# Designing a minibinder for an S1 RNA-binding domain

Our target is an S1 RNA-binding domain-containing protein from Streptomyces griseus.

Target sequence: MPAERTWLGALDVQAGLVTTGQVTKLIPFGAFIRIADGIEGLVHNTQFRDEPVEDPGQIVSEGDEITVRIVEVDLVHRRLALSARNLPQSGKRST

Starting minibinder: SKEEEEILFRMLKSLIKKSGFKSIEDFLWMFYVVFKEEKVKSKEEVKKILSREMKRLFDKNGISEELREKLLDFLADIAWEYYKKNQ

Co-folded model of the target and the binder:
């Protein structure tokens, strides 16, 4: 099956797409987010807020919904890098 | 030495697997994206980021300060080379 379209077939993901997902796992470097069935990416500790987070558990818990932007897609290795920076999680953004 | 580098590499692979990555390649790719977002320009900046990010993993696994420095130097070398190769 072609990696570009089939792996992402239920969701046409590409860099820049904003979507919601569910936190599936916390690791020392961030949180894995499931954005669709079989499609998961990582929000790194630097990507939750403008300042790096030392413990992702201070920001999110497993099962939480989070709005993310896709930063990078690697179709060959089926991995996504995600960011929650500057996205309205409460529908409002502080400046 | 080659022997020391092999030992350090095996230790890094073990630590990274314990952290939740299935491979060191996935780890290096994640940091490649981080370094790109942070617009790093040198190995020294790479090592600074890795030093911060690896601290909790090292603490959890009881890694001595002397060994941390060796692991970080080696990791920074391979992460910087990975970053240059990919962008």
């Amino acid at each position: 099956m072609p990696a570009e379209r089939t792996w992402l077939g239920a969701l046409d993901v590409q860099a820049g797409l904003v979507t919601t997902g569910q936190v599936t796992k916390l690791i020392p470097f961030g949180a894995f987010i499931r954005i669709a069935d079989g499609i998961e990416g990582l929000v790194h500790n630097t990507q939750f807020r403008d300042e790096p987070v030392e413990d992702p558990g201070q920001i999110v818990s497993e099962g939480d919904e989070i709005t993310v932007r896709i930063v990078e897609v690697d179709l060959v290795h089926r991995r996504l890098a995600l960011s929650a920076r500057n996205l309205p999680q409460s529908g409002k953004r502080s400046t | 030495s080659k022997e020391e580098e092999e030992i350090l590499f095996r230790m890094l692979k073990s630590l990274i697997k314990k952290s939740g990555f299935k491979s060191i390649e996935d780890f290096l790719w994640m940091f490649y994206v981080v370094f790109k977002e942070e617009k790093v320009k040198s190995k020294e900046e790479v090592k600074k980021i890795l030093s911060r990010e690896m601290k909790r993993l090292f603490d959890k696994n009881g890694i001595s300060e002397e060994l941390r420095e060796k692991l970080l130097d080696f990791l920074a070398d391979i992460a910087w080379e990975y970053y240059k190769k990919n962008q």

However believable they look, all the structures and binding effects we discuss are computed, not measured.

## Trial 1: F27Y and R52S

We compare each trial with the reference, the best design so far, and keep its mutations only if they improve on it. In our starting binder, Phe27 in helix 2 rests against target Phe29, and Arg52 in helix 3 grazes target Thr46.

F27Y with R52S is expected to weaken the complex greatly. The tyrosine still reaches target Phe29, but the serine has no steady partner. Binder Phe31 also loses target Phe29, and binder Arg56 its salt bridge, so the disturbance seems to spread.

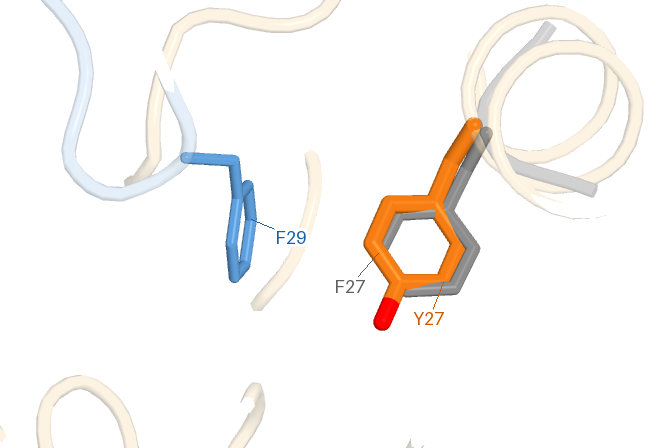
F27Y beside target Phe29, with the old side chain gray, the new one orange and target residues blue. In every panel, a dashed line is a polar contact in that particular model; only those that persist from model to model count as bonds in the text.

## Trial 2: L57I and Y82D

Binder Leu57, in helix 3, leans on target Phe29, while Tyr82, in helix 4, just brushes target Arg79.

The predicted verdict: destabilizing for binding. The isoleucine touches target Pro28 as well as Phe29, but the aspartate finds no lasting contact. Isoleucine branches near the backbone and may suit the helix less well.

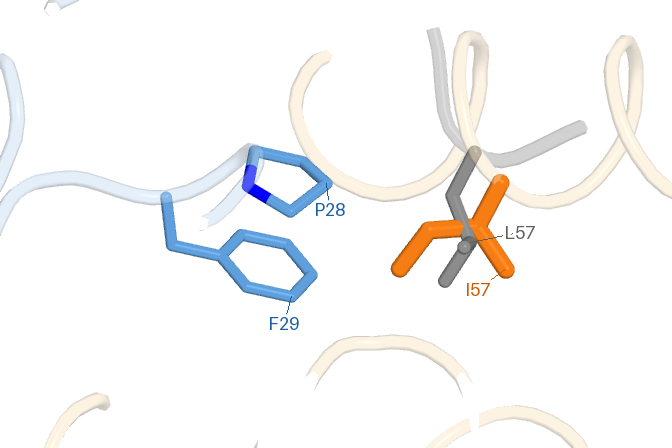
L57I with target Pro28 and Phe29.

## Trial 3: G20P and R52L

Gly20, in the binder's loop after helix 1, skims target Lys25, Ile27 and Phe32. Binder Arg52 lightly touches target Thr46.

These mutations severely compromise predicted affinity. The binder has no reliable placement, so we cannot read its contacts. Possibly the loop needs a backbone shape that glycine allows and proline forbids.

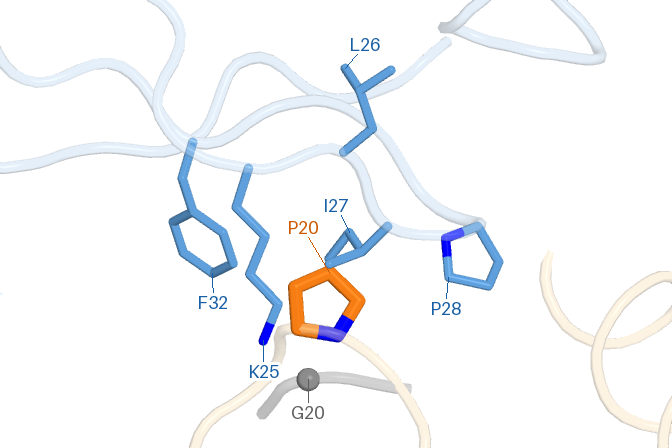
G20P, laid onto the reference pose, near target Lys25, Ile27 and Phe32.

## Trial 4: R56D and L57I

In binder helix 3, Arg56 forms a salt bridge with target Asp55, and Leu57 contacts target Phe29.

Modelled with the target, this variant seems a weaker binder. The isoleucine keeps its partner, while the aspartate holds nothing. Replacing a positive charge with a negative one near target Asp55 plausibly hurts, although L57I may contribute.

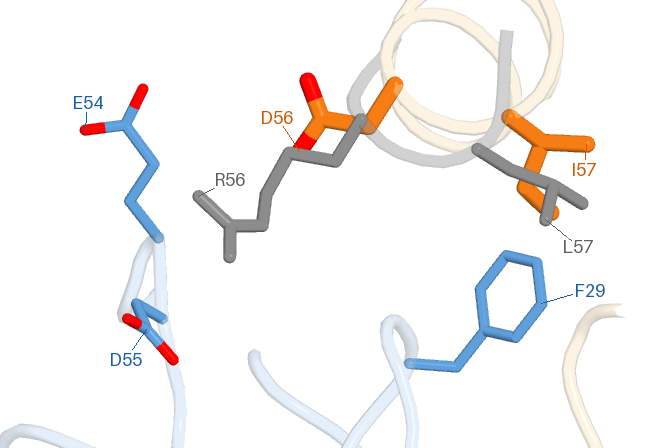
R56D and L57I with target Phe29, Glu54 and Asp55.

## Trial 5: G20L and V34I

Binder Gly20 skirts the target strand carrying Lys25 and Ile27, and Val34, in helix 2, sits against target His44.

We expect these mutations to weaken the complex. The leucine now meets target Ile27, and the isoleucine stays on His44. The contacts don't explain the loss, though the loop may again miss glycine's flexibility.

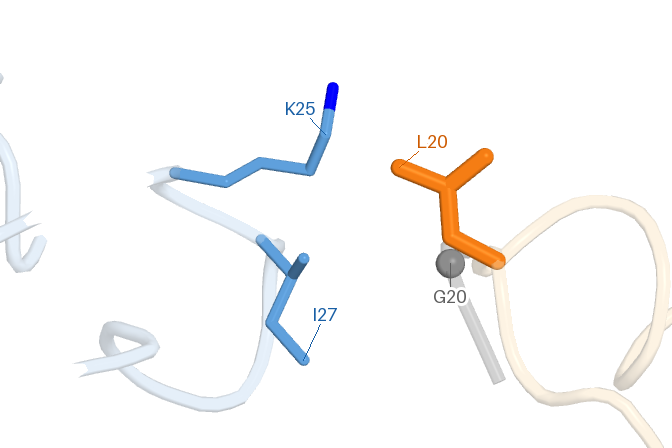
G20L beside target Lys25 and Ile27.

## Trial 6: F31S and E53I

Binder Phe31, in helix 2, and Glu53, in helix 3, both contact target Phe29 and His44. The glutamate also hydrogen-bonds to that histidine.

Here the computed verdict is strongly destabilizing for binding. The serine loses both partners, and the isoleucine keeps both but cannot hydrogen-bond through its side chain. Lost packing and lost polar pairing could each matter.

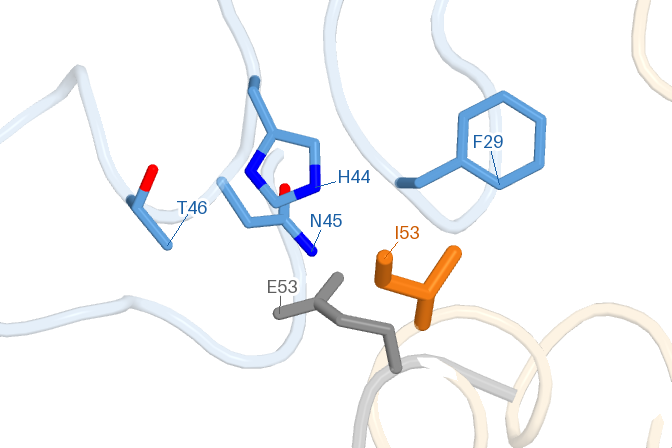
E53I with target Phe29, His44 and Thr46.

## Trial 7: D26H and Y82S

Binder Asp26, in helix 2, makes a salt bridge to target Arg79, which binder Tyr82 only grazes.

The pair lowers predicted affinity. The histidine contacts target Phe32 instead, and the serine has no regular partner. A mostly neutral ring is probably a poor substitute for an acid beside arginine.

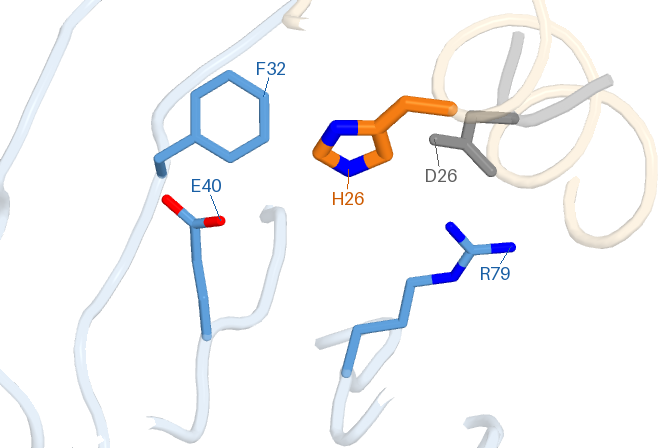
D26H among target Phe32, Glu40 and Arg79.

## Trial 8: F21Y and W29E

The binder's loop residue Phe21 nestles against target Ile27, Phe29 and Leu42. Its Trp29, in helix 2, lies across target Glu72, Asp74, Arg79, Leu80 and Ala81.

In the model, this looks like a much weaker binder, with no dependable docking position. Glutamate likely fails twice, removing a broad ring and bringing negative charge near two target acids. We can't separate out the tyrosine's effect.

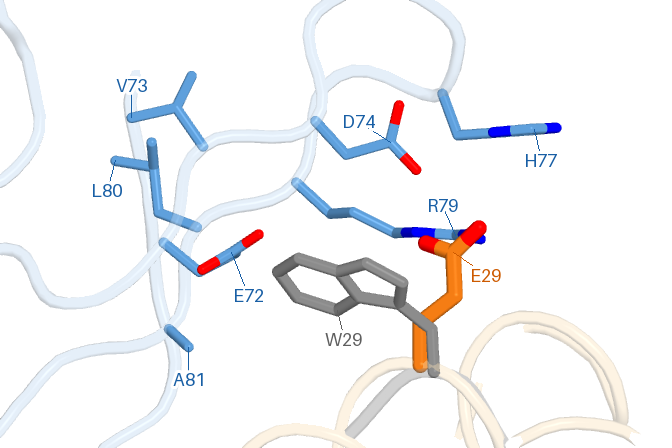
W29E, laid onto the reference pose, near target Glu72, Asp74, Arg79 and Ala81.

## Trial 9: F27V and M54L

Binder Phe27 and Met54 approach target Phe29 from helices 2 and 3, respectively.

Changing both is expected to loosen the complex. The leucine maintains contact, but the valine does not, and binder Leu57 lets go too. Valine is probably too short to help enclose the target's ring.

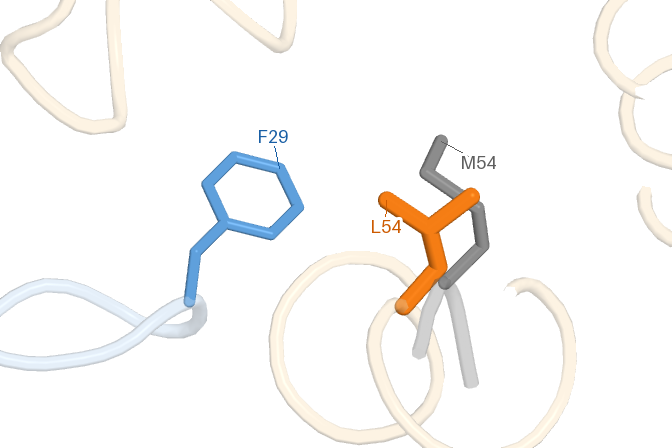
M54L beside target Phe29.

## Trial 10: E53D and R56K

Binder Glu53 touches target Phe29 and hydrogen-bonds to His44, while binder Arg56 pairs with target Asp55.

The prediction: roughly neutral for binding, so the reference stays. The aspartate preserves the hydrogen bond, and the lysine trades the salt bridge for a hydrogen bond to target Glu54's backbone. Binder Leu57 loses target Phe29. Keeping both charges may be what makes this tolerable.

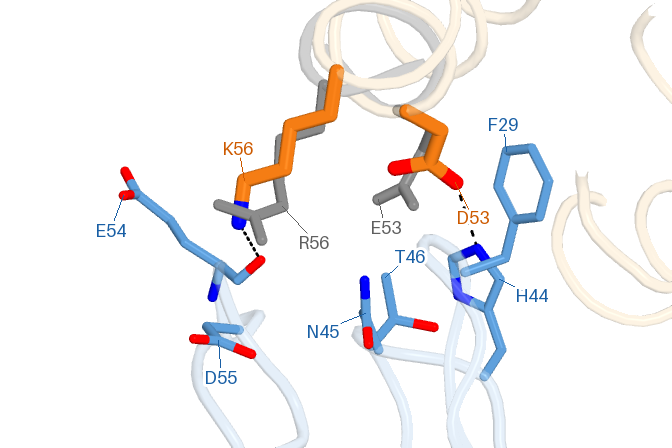
E53D and R56K with target Phe29, His44, Glu54 and Asp55.

## Trial 11: W29F and R56W

Binder Trp29 covers the target strands around Glu72 and Arg79, and binder Arg56 bridges to target Asp55.

These mutations reduce computed affinity. The phenylalanine retains the old ring's partners. The new tryptophan abandons Asp55 for target Pro28 and Phe29, while binder Met54 and Leu57 lose that phenylalanine, suggesting that the bulky newcomer displaces them.

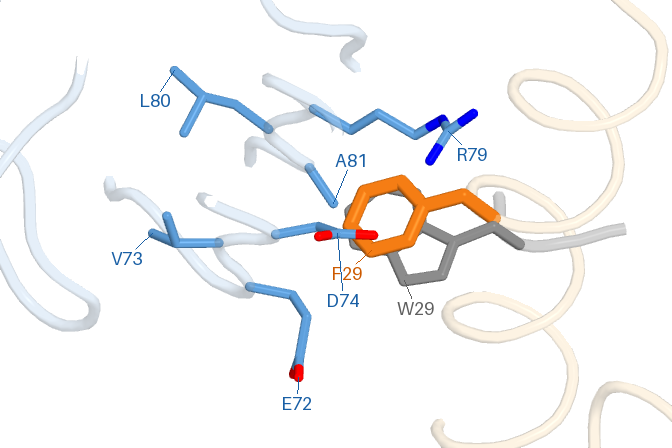
W29F against target Glu72, Asp74, Arg79, Leu80 and Ala81.

## Trial 12: M30T and K36A

In binder helix 2, Met30 reaches target Phe29, Leu42 and His44, and Lys36 forms a salt bridge with target Glu72.

The modelled variant appears to bind far more weakly, and its position is uncertain. Alanine cannot make the salt bridge, and branched threonine may fit the helix poorly. Either could be responsible.

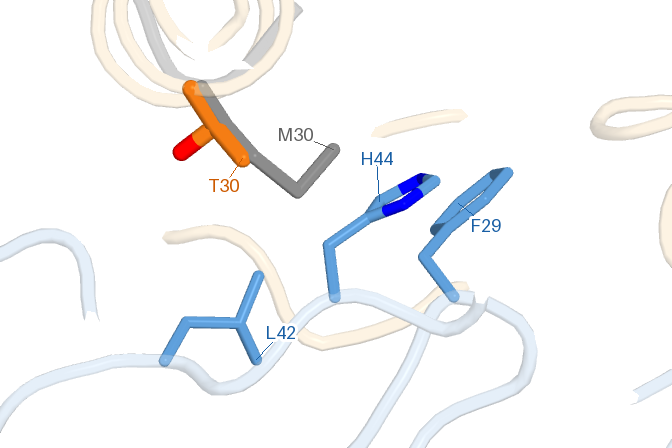
M30T, with target Phe29, Leu42 and His44.

## Trial 13: E37Q and E53L

Binder Glu37, in helix 2, lies against target Val71, and binder Glu53 contacts target Phe29 and hydrogen-bonds to His44.

We expect a far weaker complex. The glutamine keeps Val71 and adds a hydrogen bond to target Gln47. The leucine touches only His44, without the hydrogen bond. Taken with E53I, this suggests that position 53 needs a polar partner for the histidine.

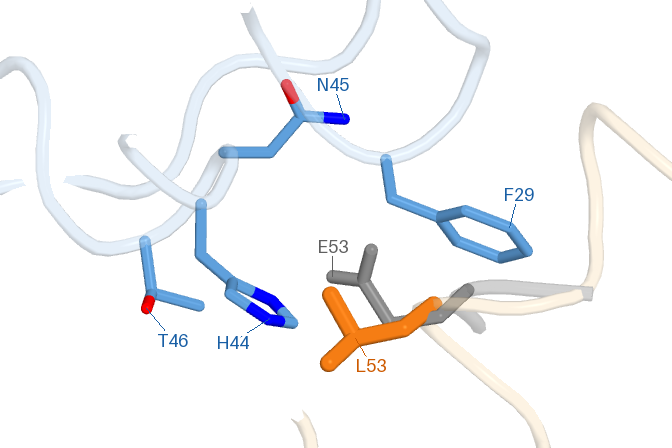
E53L near target Phe29, His44 and Thr46.

## Trial 14: M54D and R56K

Back in binder helix 3, Met54 contacts target Phe29, and Arg56 pairs with target Asp55.

The computed verdict is destabilizing for binding. The aspartate makes no steady contact, and the lysine shifts to target Pro28 and Phe29. Binder Glu53 loses its hydrogen bond, and Leu57 its contact. Since R56K was tolerated alongside E53D, suspicion falls on the new acid beside a hydrophobic ring.

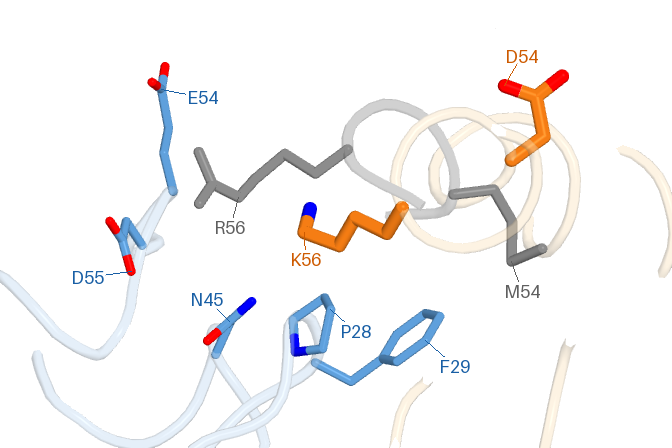
M54D and R56K with target Pro28, Phe29 and Asp55.

## Trial 15: W29Q and L57N

Binder Trp29 spans the target surface from Glu72 to Ala81, and binder Leu57 borders target Phe29.

These mutations sharply cut predicted affinity, leaving no trustworthy placement. Both put polar amides where hydrophobic side chains were. Glutamine is uncharged, so losing the ring may be harmful even without charge repulsion, though L57N clouds that inference.

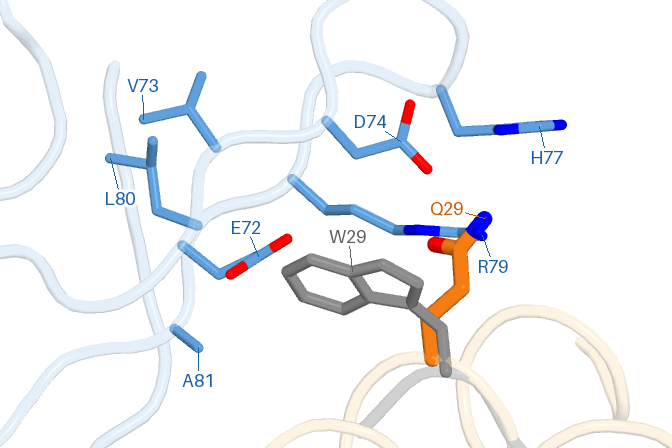
W29Q, laid onto the reference pose, near target Glu72, Asp74, Arg79 and Ala81.

## Trial 16: F21M and E53D

Binder Phe21 sits against target Ile27, Phe29 and Leu42. Binder Glu53 touches target Phe29 and hydrogen-bonds to His44.

Modelled in complex, this variant seems a much stronger binder, and it becomes our reference. The methionine keeps Ile27 and Phe29, and the aspartate keeps Phe29 and the hydrogen bond. Binder Phe31 and Leu57 lose target Phe29, so the contacts don't explain the gain. Flexible methionine may settle more comfortably, but neither mutation is tested alone.

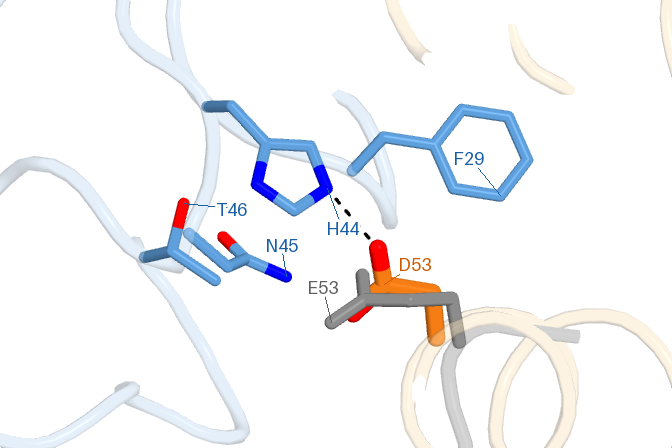
E53D with target Phe29, His44 and Thr46.

## Trial 17: M30N and F31M

In helix 2 of this new reference, Met30 contacts target Phe29, Leu42 and His44, and Phe31 touches target His44.

The pair is expected to strengthen the complex, and we carry both forward. The asparagine touches only Leu42, and the methionine stays on His44. Elsewhere, binder Ile16 gains target Phe29, Val34 gains target Thr46, and Asp53 now also packs against His44. Smaller side chains may let the surrounding surfaces close together.

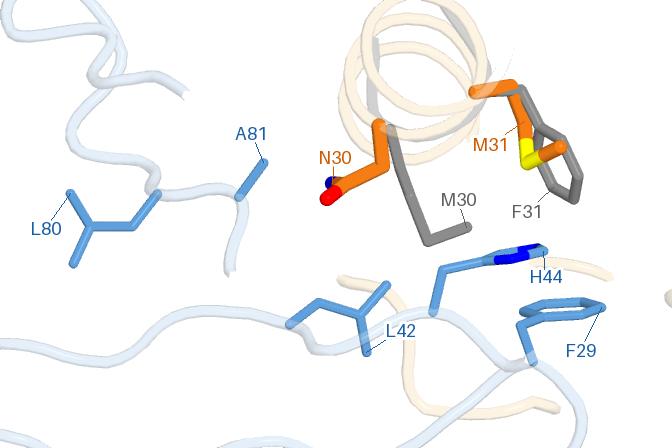
M30N and F31M with target Phe29, Leu42 and His44.

## Trial 18: I16V and E25D

Binder Ile16, in helix 1, contacts target Phe29, while Glu25, in helix 2, now only brushes target Arg79.

The predicted verdict: about neutral for binding, and we keep the reference. The valine loses its hold, while the aspartate makes a salt bridge to Arg79. These effects may cancel, or both may be minor.

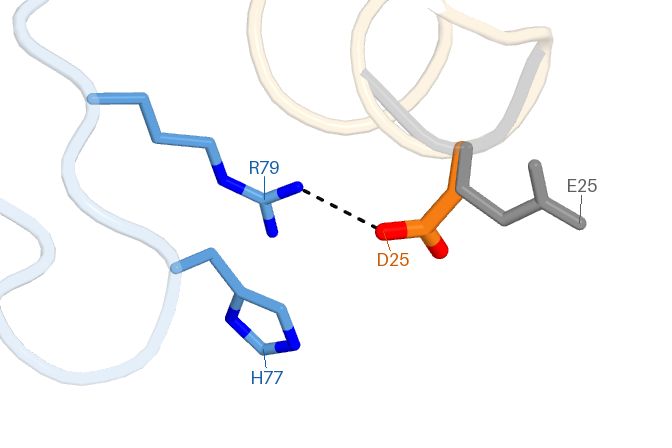
E25D near target His77 and Arg79.

## Trial 19: N30L and E37W

In binder helix 2, Asn30 touches target Leu42, and Glu37 rests on target Val71.

These mutations compromise predicted affinity, so neither is kept. The leucine adds target His44, while the tryptophan leaves Val71 for target Gln47. Extra bulk may hinder a close fit, or the lost negative charge may matter near the target's arginines.

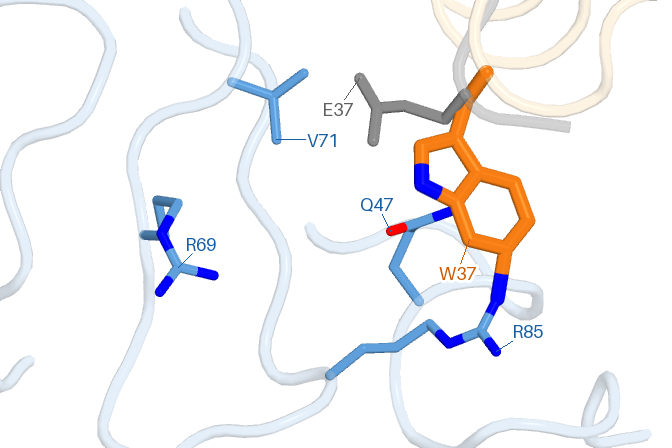
E37W among target Gln47, Arg69, Val71 and Arg85.

## What this target asks of a binder

Our best design comes from trial 17 and carries F21M, M30N, F31M and E53D. Its interface is confidently modelled, and it is predicted to bind far better than the start.

Final sequence: SKEEEEILFRMLKSLIKKSGMKSIEDFLWNMYVVFKEEKVKSKEEVKKILSRDMKRLFDKNGISEELREKLLDFLADIAWEYYKKNQ

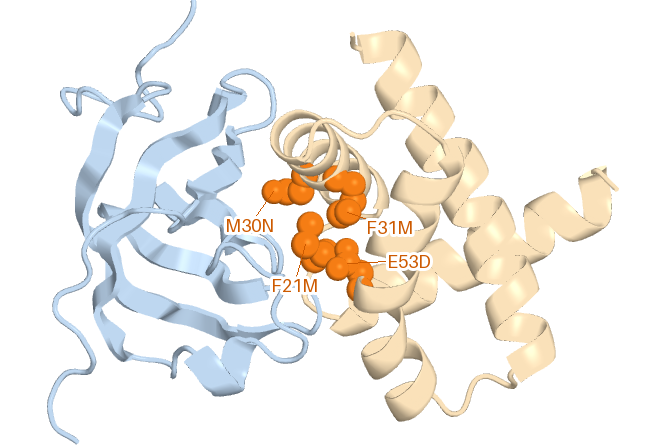
The final complex, with the target pale blue, the binder pale orange and the changed side chains as orange spheres.

Because the mutations come in pairs, our lessons about single positions remain inferences. The predictions favor surrounding target Phe29 with hydrophobic side chains, here binder Ile16, Met21, Phe27 and Met54. They also favor a large aromatic ring, binder Trp29, across the target strands bearing Glu72 and Ala81.

At target His44, they favor a hydrogen-bonding acid at binder position 53, with Met31 and Val34 packing alongside and compact Asn30 on nearby target Leu42. Around the edge, the best model pairs charges: binder Asp26 with target Arg79, Lys36 with Glu72, Glu38 with Arg85, and Arg56 with Asp55.

Finally, the predictions argue against replacing binder Gly20, putting polar residues at binder position 29, making position 53 hydrophobic, or placing acids at 54 or 56. They favor a comfortable fit over added bulk.